Designing a nanobody against Sm protein F

A phenylalanine on a helix near the N-terminus marks the binding site on Sm protein F from Metakinetoplastina. All three complementarity-determining regions (CDRs) of the starting nanobody gather around its ring, and CDR3 also runs along a nearby target strand. Every structure and binding outcome here is computed, and none comes from measurement.

Target sequence: MDANVPAAFLASLVGNTVHVKSKWGPVYVGTLVSCDPYMNLQLRDAVEKAKQETELGDMLLRNNNVLYIREVPKE

Starting nanobody: EVQLVESGGRLVRTGGSLRLSCAASGYTVSTANNGWFRQAPGKEREVVAAIIRVGGITWYADSVKGRFTISRDNAKNTVYLQMNSLKPEDTAVYYCARILGLDPNGGFVLEYAYWGQGTQVTVSS

Numbering is sequential along each chain and follows no antibody scheme, which makes that phenylalanine target Phe9. Every substitution is in the binder, and each trial is compared with the baseline, the best design so far. Substitutions carry forward only where stated.

1. Would Leu100 to Asp with Pro104 to Trp, both in CDR3, be a gain or a loss for binding? Prediction: A large loss. Leu100 lies against target Glu71 and Pro73, and Pro104 against target Met39 and Val66, but the variant cannot be placed reliably on the target. A partly buried charge or an oversized ring could be responsible.

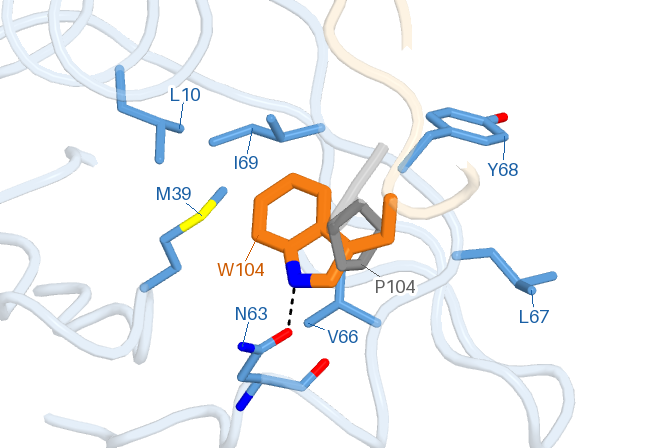
Pro104 to Trp near target Met39, Asn63 and Val66, with the old side chain gray, the new one orange and target residues blue. Here and below, any dashes link polar atoms that lie close in one sampled model; the text follows the consensus of the predictions, so the two can differ.

2. Can a variant with Ile52 to Leu in CDR2 and Asp103 to Ile in CDR3 out-bind the baseline? Prediction: No, it falls short. Leu52 keeps target Ala8 and Phe9 but loses Val5. Position 103 stays peripheral, while binder Leu102 and Pro104 both lose target Met39. Either substitution may contribute.

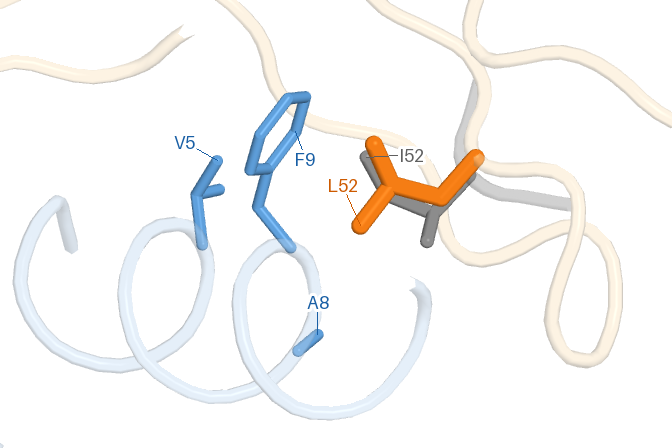
Ile52 to Leu beside target Val5, Ala8 and Phe9.

3. Does Asp103 to Glu leave binding intact? Prediction: Yes, essentially untouched. Both side chains merely graze target Met39, Leu67 and Tyr68. Glutamate preserves the negative charge, and there seems to be room for its extra length.

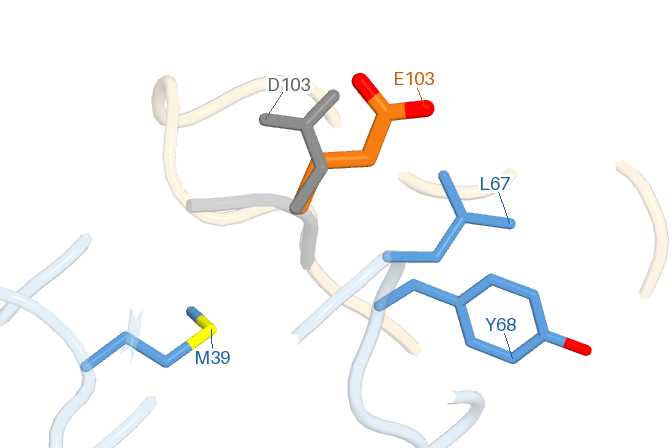
Asp103 to Glu beside target Met39, Leu67 and Tyr68.

4. Does Ile52 to Trp leave the nanobody binding better or worse than the baseline? Prediction: Worse. Tryptophan meets target Val5, Ala8 and Phe9 as isoleucine does, but binder Phe108 loses its contact with target Phe9. The bulky indole may crowd that neighbour away.

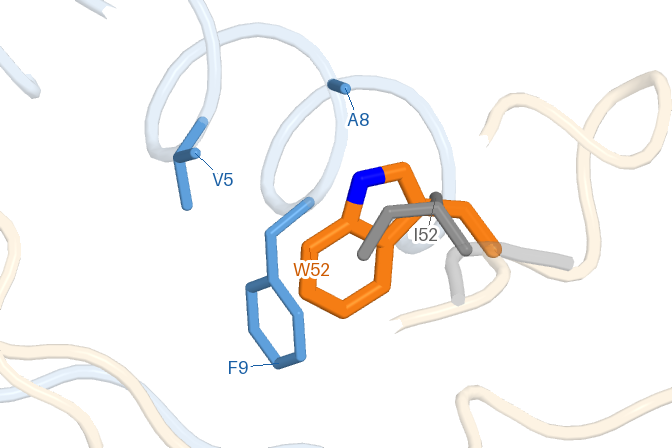
Ile52 to Trp beside target Val5, Ala8 and Phe9.

5. Is the effect of Pro104 to Ile on affinity enhancing, neutral or detrimental? Prediction: Enhancing. Isoleucine retains target Met39 and Val66, reaches Asn63 and forms a backbone hydrogen bond with Leu67. Proline has no backbone NH to donate, so replacing it plausibly extends CDR3's pairing with the target strand. Ile104 joins the baseline.

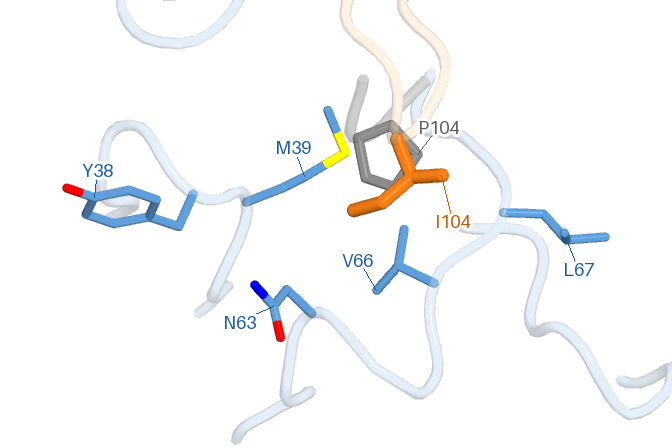
Pro104 to Ile among target Met39, Asn63, Val66 and Leu67.

6. Does Phe108 to Ile, in CDR3, make a weaker or stronger partner for the target? Prediction: Weaker, it appears. Phe108 rests against target Phe9, whereas isoleucine finds no lasting contact. Binder Ile52 also loses target Val5, and binder Leu102 loses target Met39, suggesting that the aromatic ring supports the surrounding hydrophobic cluster.

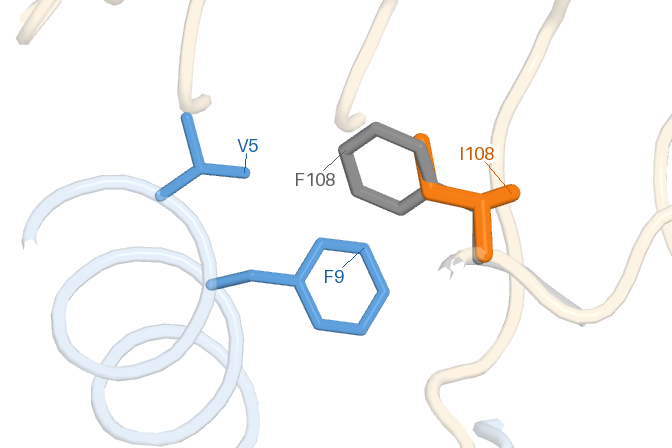
Phe108 to Ile near target Val5 and Phe9.

7. Would Arg53 to Gln in CDR2 with Ile99 to Trp in CDR3 be a gain or a loss? Prediction: A large loss. Gln53 still touches target Ser12 but lacks arginine's hydrogen bond to that backbone and its salt bridge with target Glu71. Trp99 stays on target Phe9, while binder Phe108 leaves it. A new salt bridge from binder Arg98 to target Glu71 apparently cannot compensate. Lost polar bonds and crowding are both plausible causes.

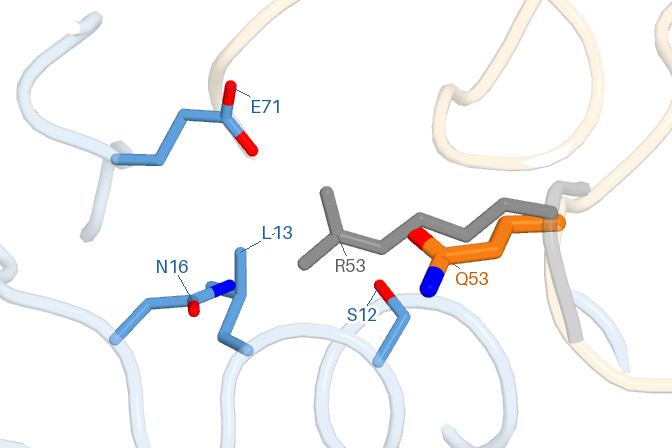
Arg53 to Gln near target Ser12, Leu13, Asn16 and Glu71.

8. Can a variant with Gly106 to Tyr and Val109 to Gly, both in CDR3, out-bind the baseline? Prediction: No, it falls far short. Gly106 skims target Pro6 and Val109 leans on target Tyr68, but neither replacement holds a contact. Binder Leu102 trades target Met39 for Leu10, and binder Phe108 gains target Pro6 and Met39. Binder Leu100 and Ile104 lose packing on target Glu71 and Met39, respectively. Removing one glycine and adding another may reshape the loop.

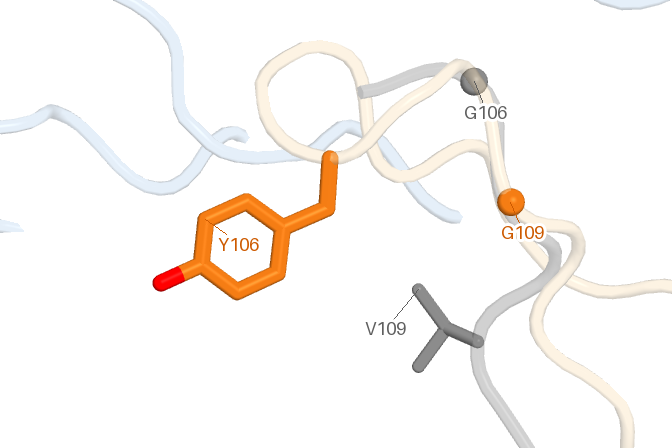
Gly106 to Tyr and Val109 to Gly, with the old binder laid onto the new pose.

9. Does Leu100 to Ile leave binding intact? Prediction: No, it impairs binding. Both isomers form a backbone hydrogen bond with target Glu71 and sit against Glu71 and Pro73. The contacts do not explain the difference.

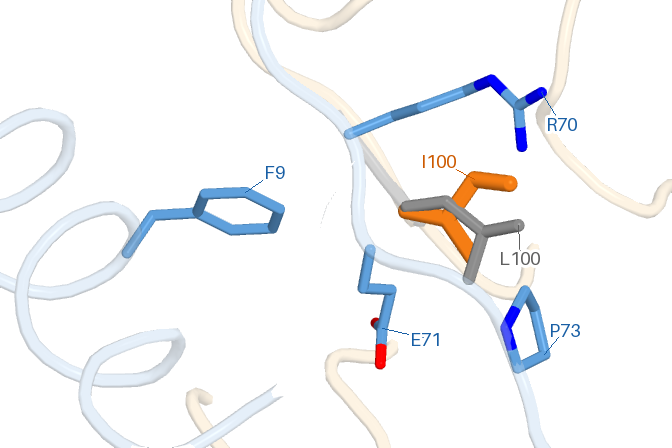
Leu100 to Ile near target Phe9, Arg70, Glu71 and Pro73.

10. Do Thr58 to Asp in CDR2 and Ile104 to Ser leave binding better or worse? Prediction: Neither; binding looks about equal. Position 58 loses a faint touch on target Val5. Ser104 gives up packing against target Met39, Asn63 and Val66 but keeps the backbone bond to Leu67. That bond may matter more than the side chain, although Asp58 could mask a cost. The baseline keeps Thr58 and Ile104.

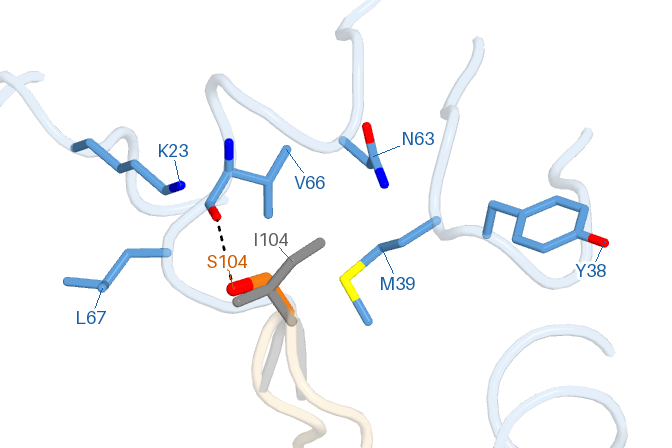
Ile104 to Ser among target Met39, Asn63, Val66 and Leu67.

11. How would you classify Val54 to Lys in CDR2 with Gly101 to Ala in CDR3: enhancing, neutral or detrimental? Prediction: Enhancing. Lys54 gives up valine's contact with target Ser12. Gly101 only brushes target Phe9, Ile69 and Arg70, whereas alanine settles against Arg70. Its methyl may add packing and steady the loop, but neither substitution is tested alone. Both enter the baseline.

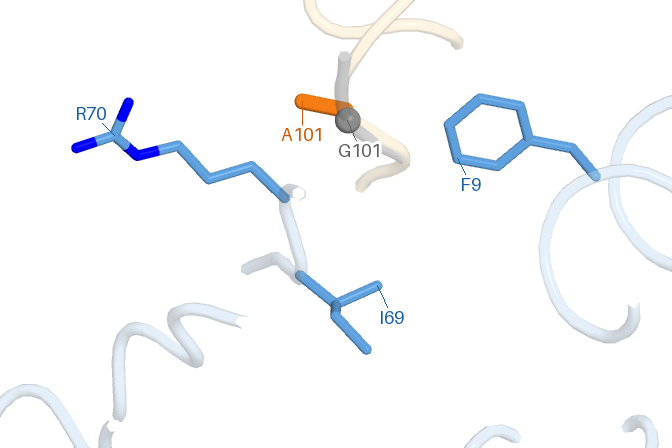
Gly101 to Ala beside target Phe9, Ile69 and Arg70.

12. Is the variant with Ile52 to Leu and Asp103 to Ser a weaker or stronger partner? Prediction: Much weaker, it appears. Leu52 still meets target Ala8 and Phe9, and position 103 remains marginal. Binder Ile104 gains packing on target Leu67, but binder Arg53 loses both its hydrogen bond and its packing with target Ser12, which may account for part of the drop.

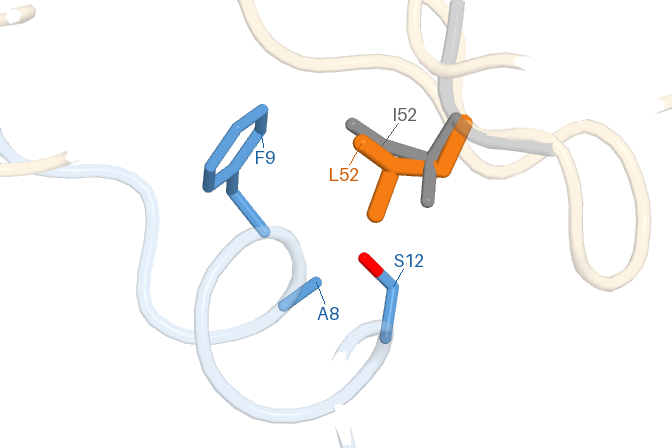
Ile52 to Leu beside target Ala8, Phe9 and Ser12.

13. Would Asp103 to Gly be a gain or a loss for binding? Prediction: A large loss. The light touches on target Met39, Leu67 and Tyr68 persist, so contacts offer no explanation. Since glutamate is tolerated on an earlier baseline, the negative charge may matter, perhaps by helping to hold the loop's shape.

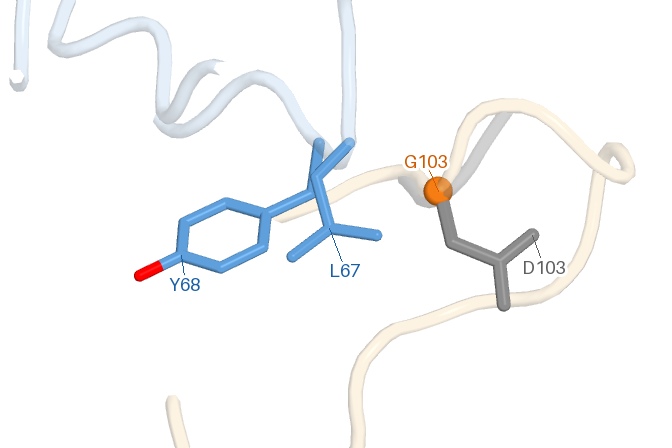
Asp103 to Gly near target Leu67 and Tyr68.

14. Can a variant with Asn34 to Thr in CDR1 and Gly107 to Arg in CDR3 out-bind the baseline? Prediction: Yes, it can. Neither position engages the target consistently, before or after. An indirect effect on loop shape or charge is possible, but the contacts reveal no cause. Both substitutions carry forward.

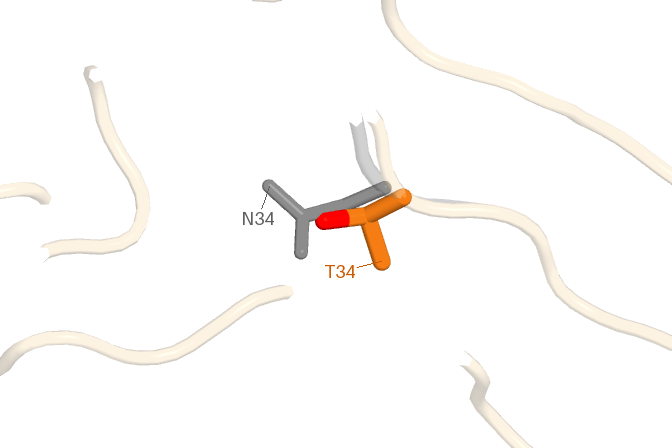
Asn34 to Thr, with no target residue near enough to draw.

15. Does Phe108 to Asn leave binding intact? Prediction: No, it impairs binding severely. Phe108 nestles against target Val5 and Phe9, while the variant yields no trustworthy bound arrangement. A small polar amide probably suits this greasy patch poorly. Together with trial 6, this suggests that both size and hydrophobicity count here.

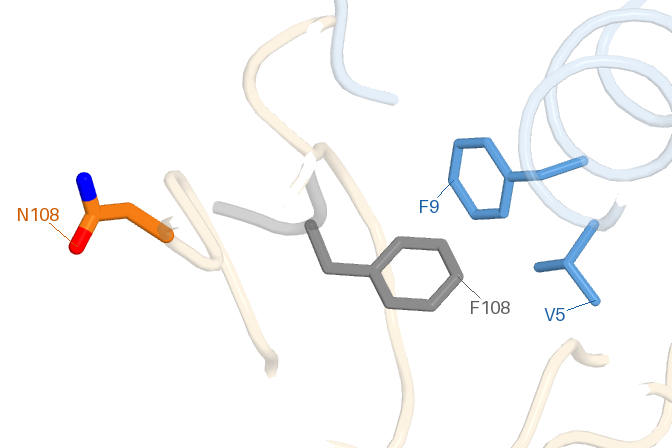
Phe108 to Asn near target Val5 and Phe9, with the variant laid onto the earlier design's pose.

16. Do Leu102 to Trp and Gly106 to Trp, both in CDR3, leave binding better or worse? Prediction: Far worse. Trp102 keeps target Phe9 and the backbone bond to Ile69, but exchanges packing on Pro6 and Met39 for Leu13 and Ile69. Trp106 covers target Pro6, Leu10 and Met39, where glycine only skims Pro6, and binder Ile99 loses target Phe9. Two large rings may distort the fit despite adding contacts.

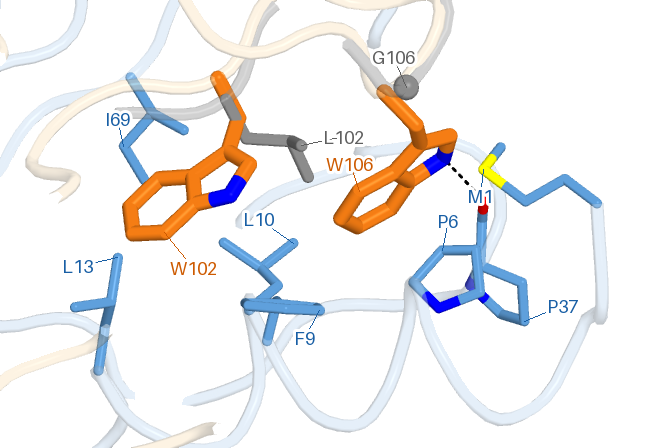
Leu102 to Trp and Gly106 to Trp among target Pro6, Phe9, Leu10, Leu13 and Ile69.

17. Is Asp103 to Thr with Val109 to Asn enhancing, neutral or detrimental for affinity? Prediction: Strongly detrimental. Thr103 keeps the same glancing contacts, but polar Asn109 scarcely reaches target Tyr68, where valine packs. Binder Ile57 also loses target Ala8. The missing charge, the reduced packing or both could be responsible.

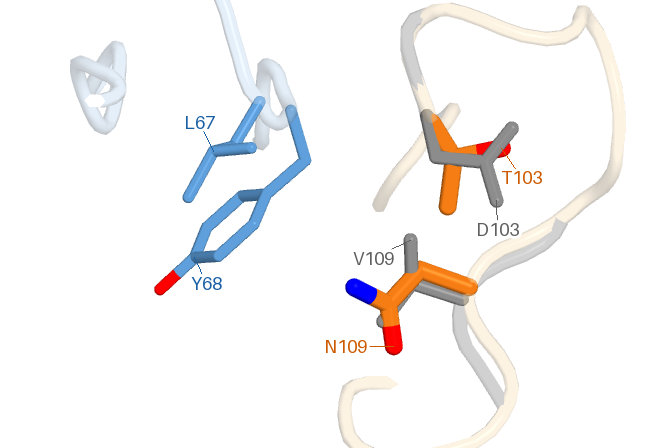
Asp103 to Thr and Val109 to Asn near target Leu67 and Tyr68.

18. Does Asp103 to Thr alone make a weaker or stronger partner? Prediction: Much weaker, it appears. Threonine still grazes target Met39, Leu67 and Tyr68, so again the contacts give no reason, and the lost carboxylate is suspect. This substitution suffices for a large predicted loss, leaving the effect of Asn109 in trial 17 unresolved.

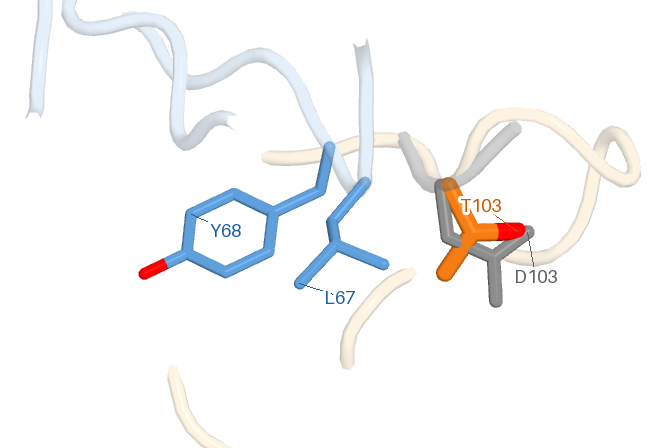
Asp103 to Thr near target Leu67 and Tyr68.

19. Would Asp103 to Tyr with Tyr112 to Asp, both in CDR3, be a gain or a loss? Prediction: A large loss. Tyr103 turns faint contacts with target Leu67 and Tyr68 into packing. Asp112 forms a salt bridge with target Arg70, but forfeits tyrosine's hydrogen bond to Tyr68 and its packing on both residues. The new contacts apparently cannot offset removing that ring, the acid at 103, or both.

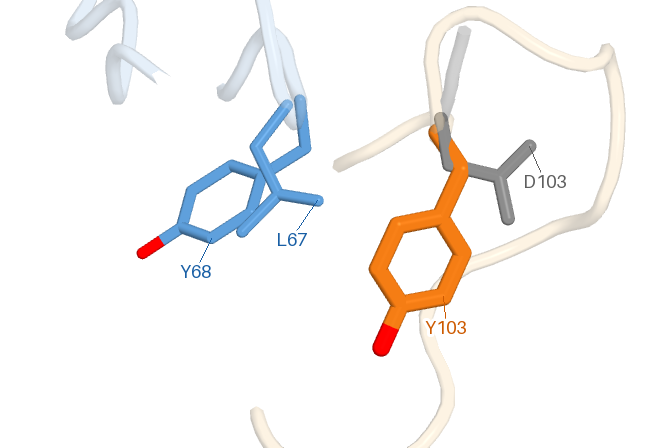
Asp103 to Tyr beside target Leu67 and Tyr68.

The best design overall comes from trial 14 and carries Asn34 to Thr, Val54 to Lys, Gly101 to Ala, Pro104 to Ile and Gly107 to Arg. It is predicted to bind far better than the start, with a confidently modelled interface.

Final nanobody: EVQLVESGGRLVRTGGSLRLSCAASGYTVSTANTGWFRQAPGKEREVVAAIIRKGGITWYADSVKGRFTISRDNAKNTVYLQMNSLKPEDTAVYYCARILALDINGRFVLEYAYWGQGTQVTVSS

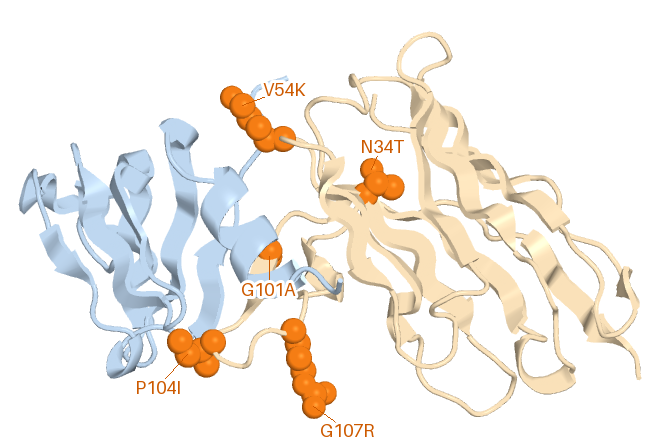
The whole final complex, with the target pale blue, the binder pale orange and side chains that differ from the start as orange spheres.

The predictions favor a closely fitted hydrophobic cluster around target Phe9, made of aliphatic binder residues Ile52, Ile99 and Leu102 and aromatic Phe108. Beside it, binder Asn33 and Arg53 hydrogen-bond to target Ser12, and the arginine also pairs with target Glu71.

Along the target strand, they favor backbone bonds from binder positions 100, 102 and 104 to target Glu71, Ile69 and Leu67, respectively. Leucine is preferred at 100, while 104 takes isoleucine and apparently serine. Binder Val109 and Tyr112 cover target Tyr68, and position 103 seems to need an acidic side chain despite its faint contacts. Lys54 with Ala101, and Thr34 with Arg107, are supported only as pairs.

The predictions argue against proline at 104, an uncharged residue at 103, a smaller side chain at 108 and tryptophan crowded around the target helix, although only at 52 is tryptophan tested alone.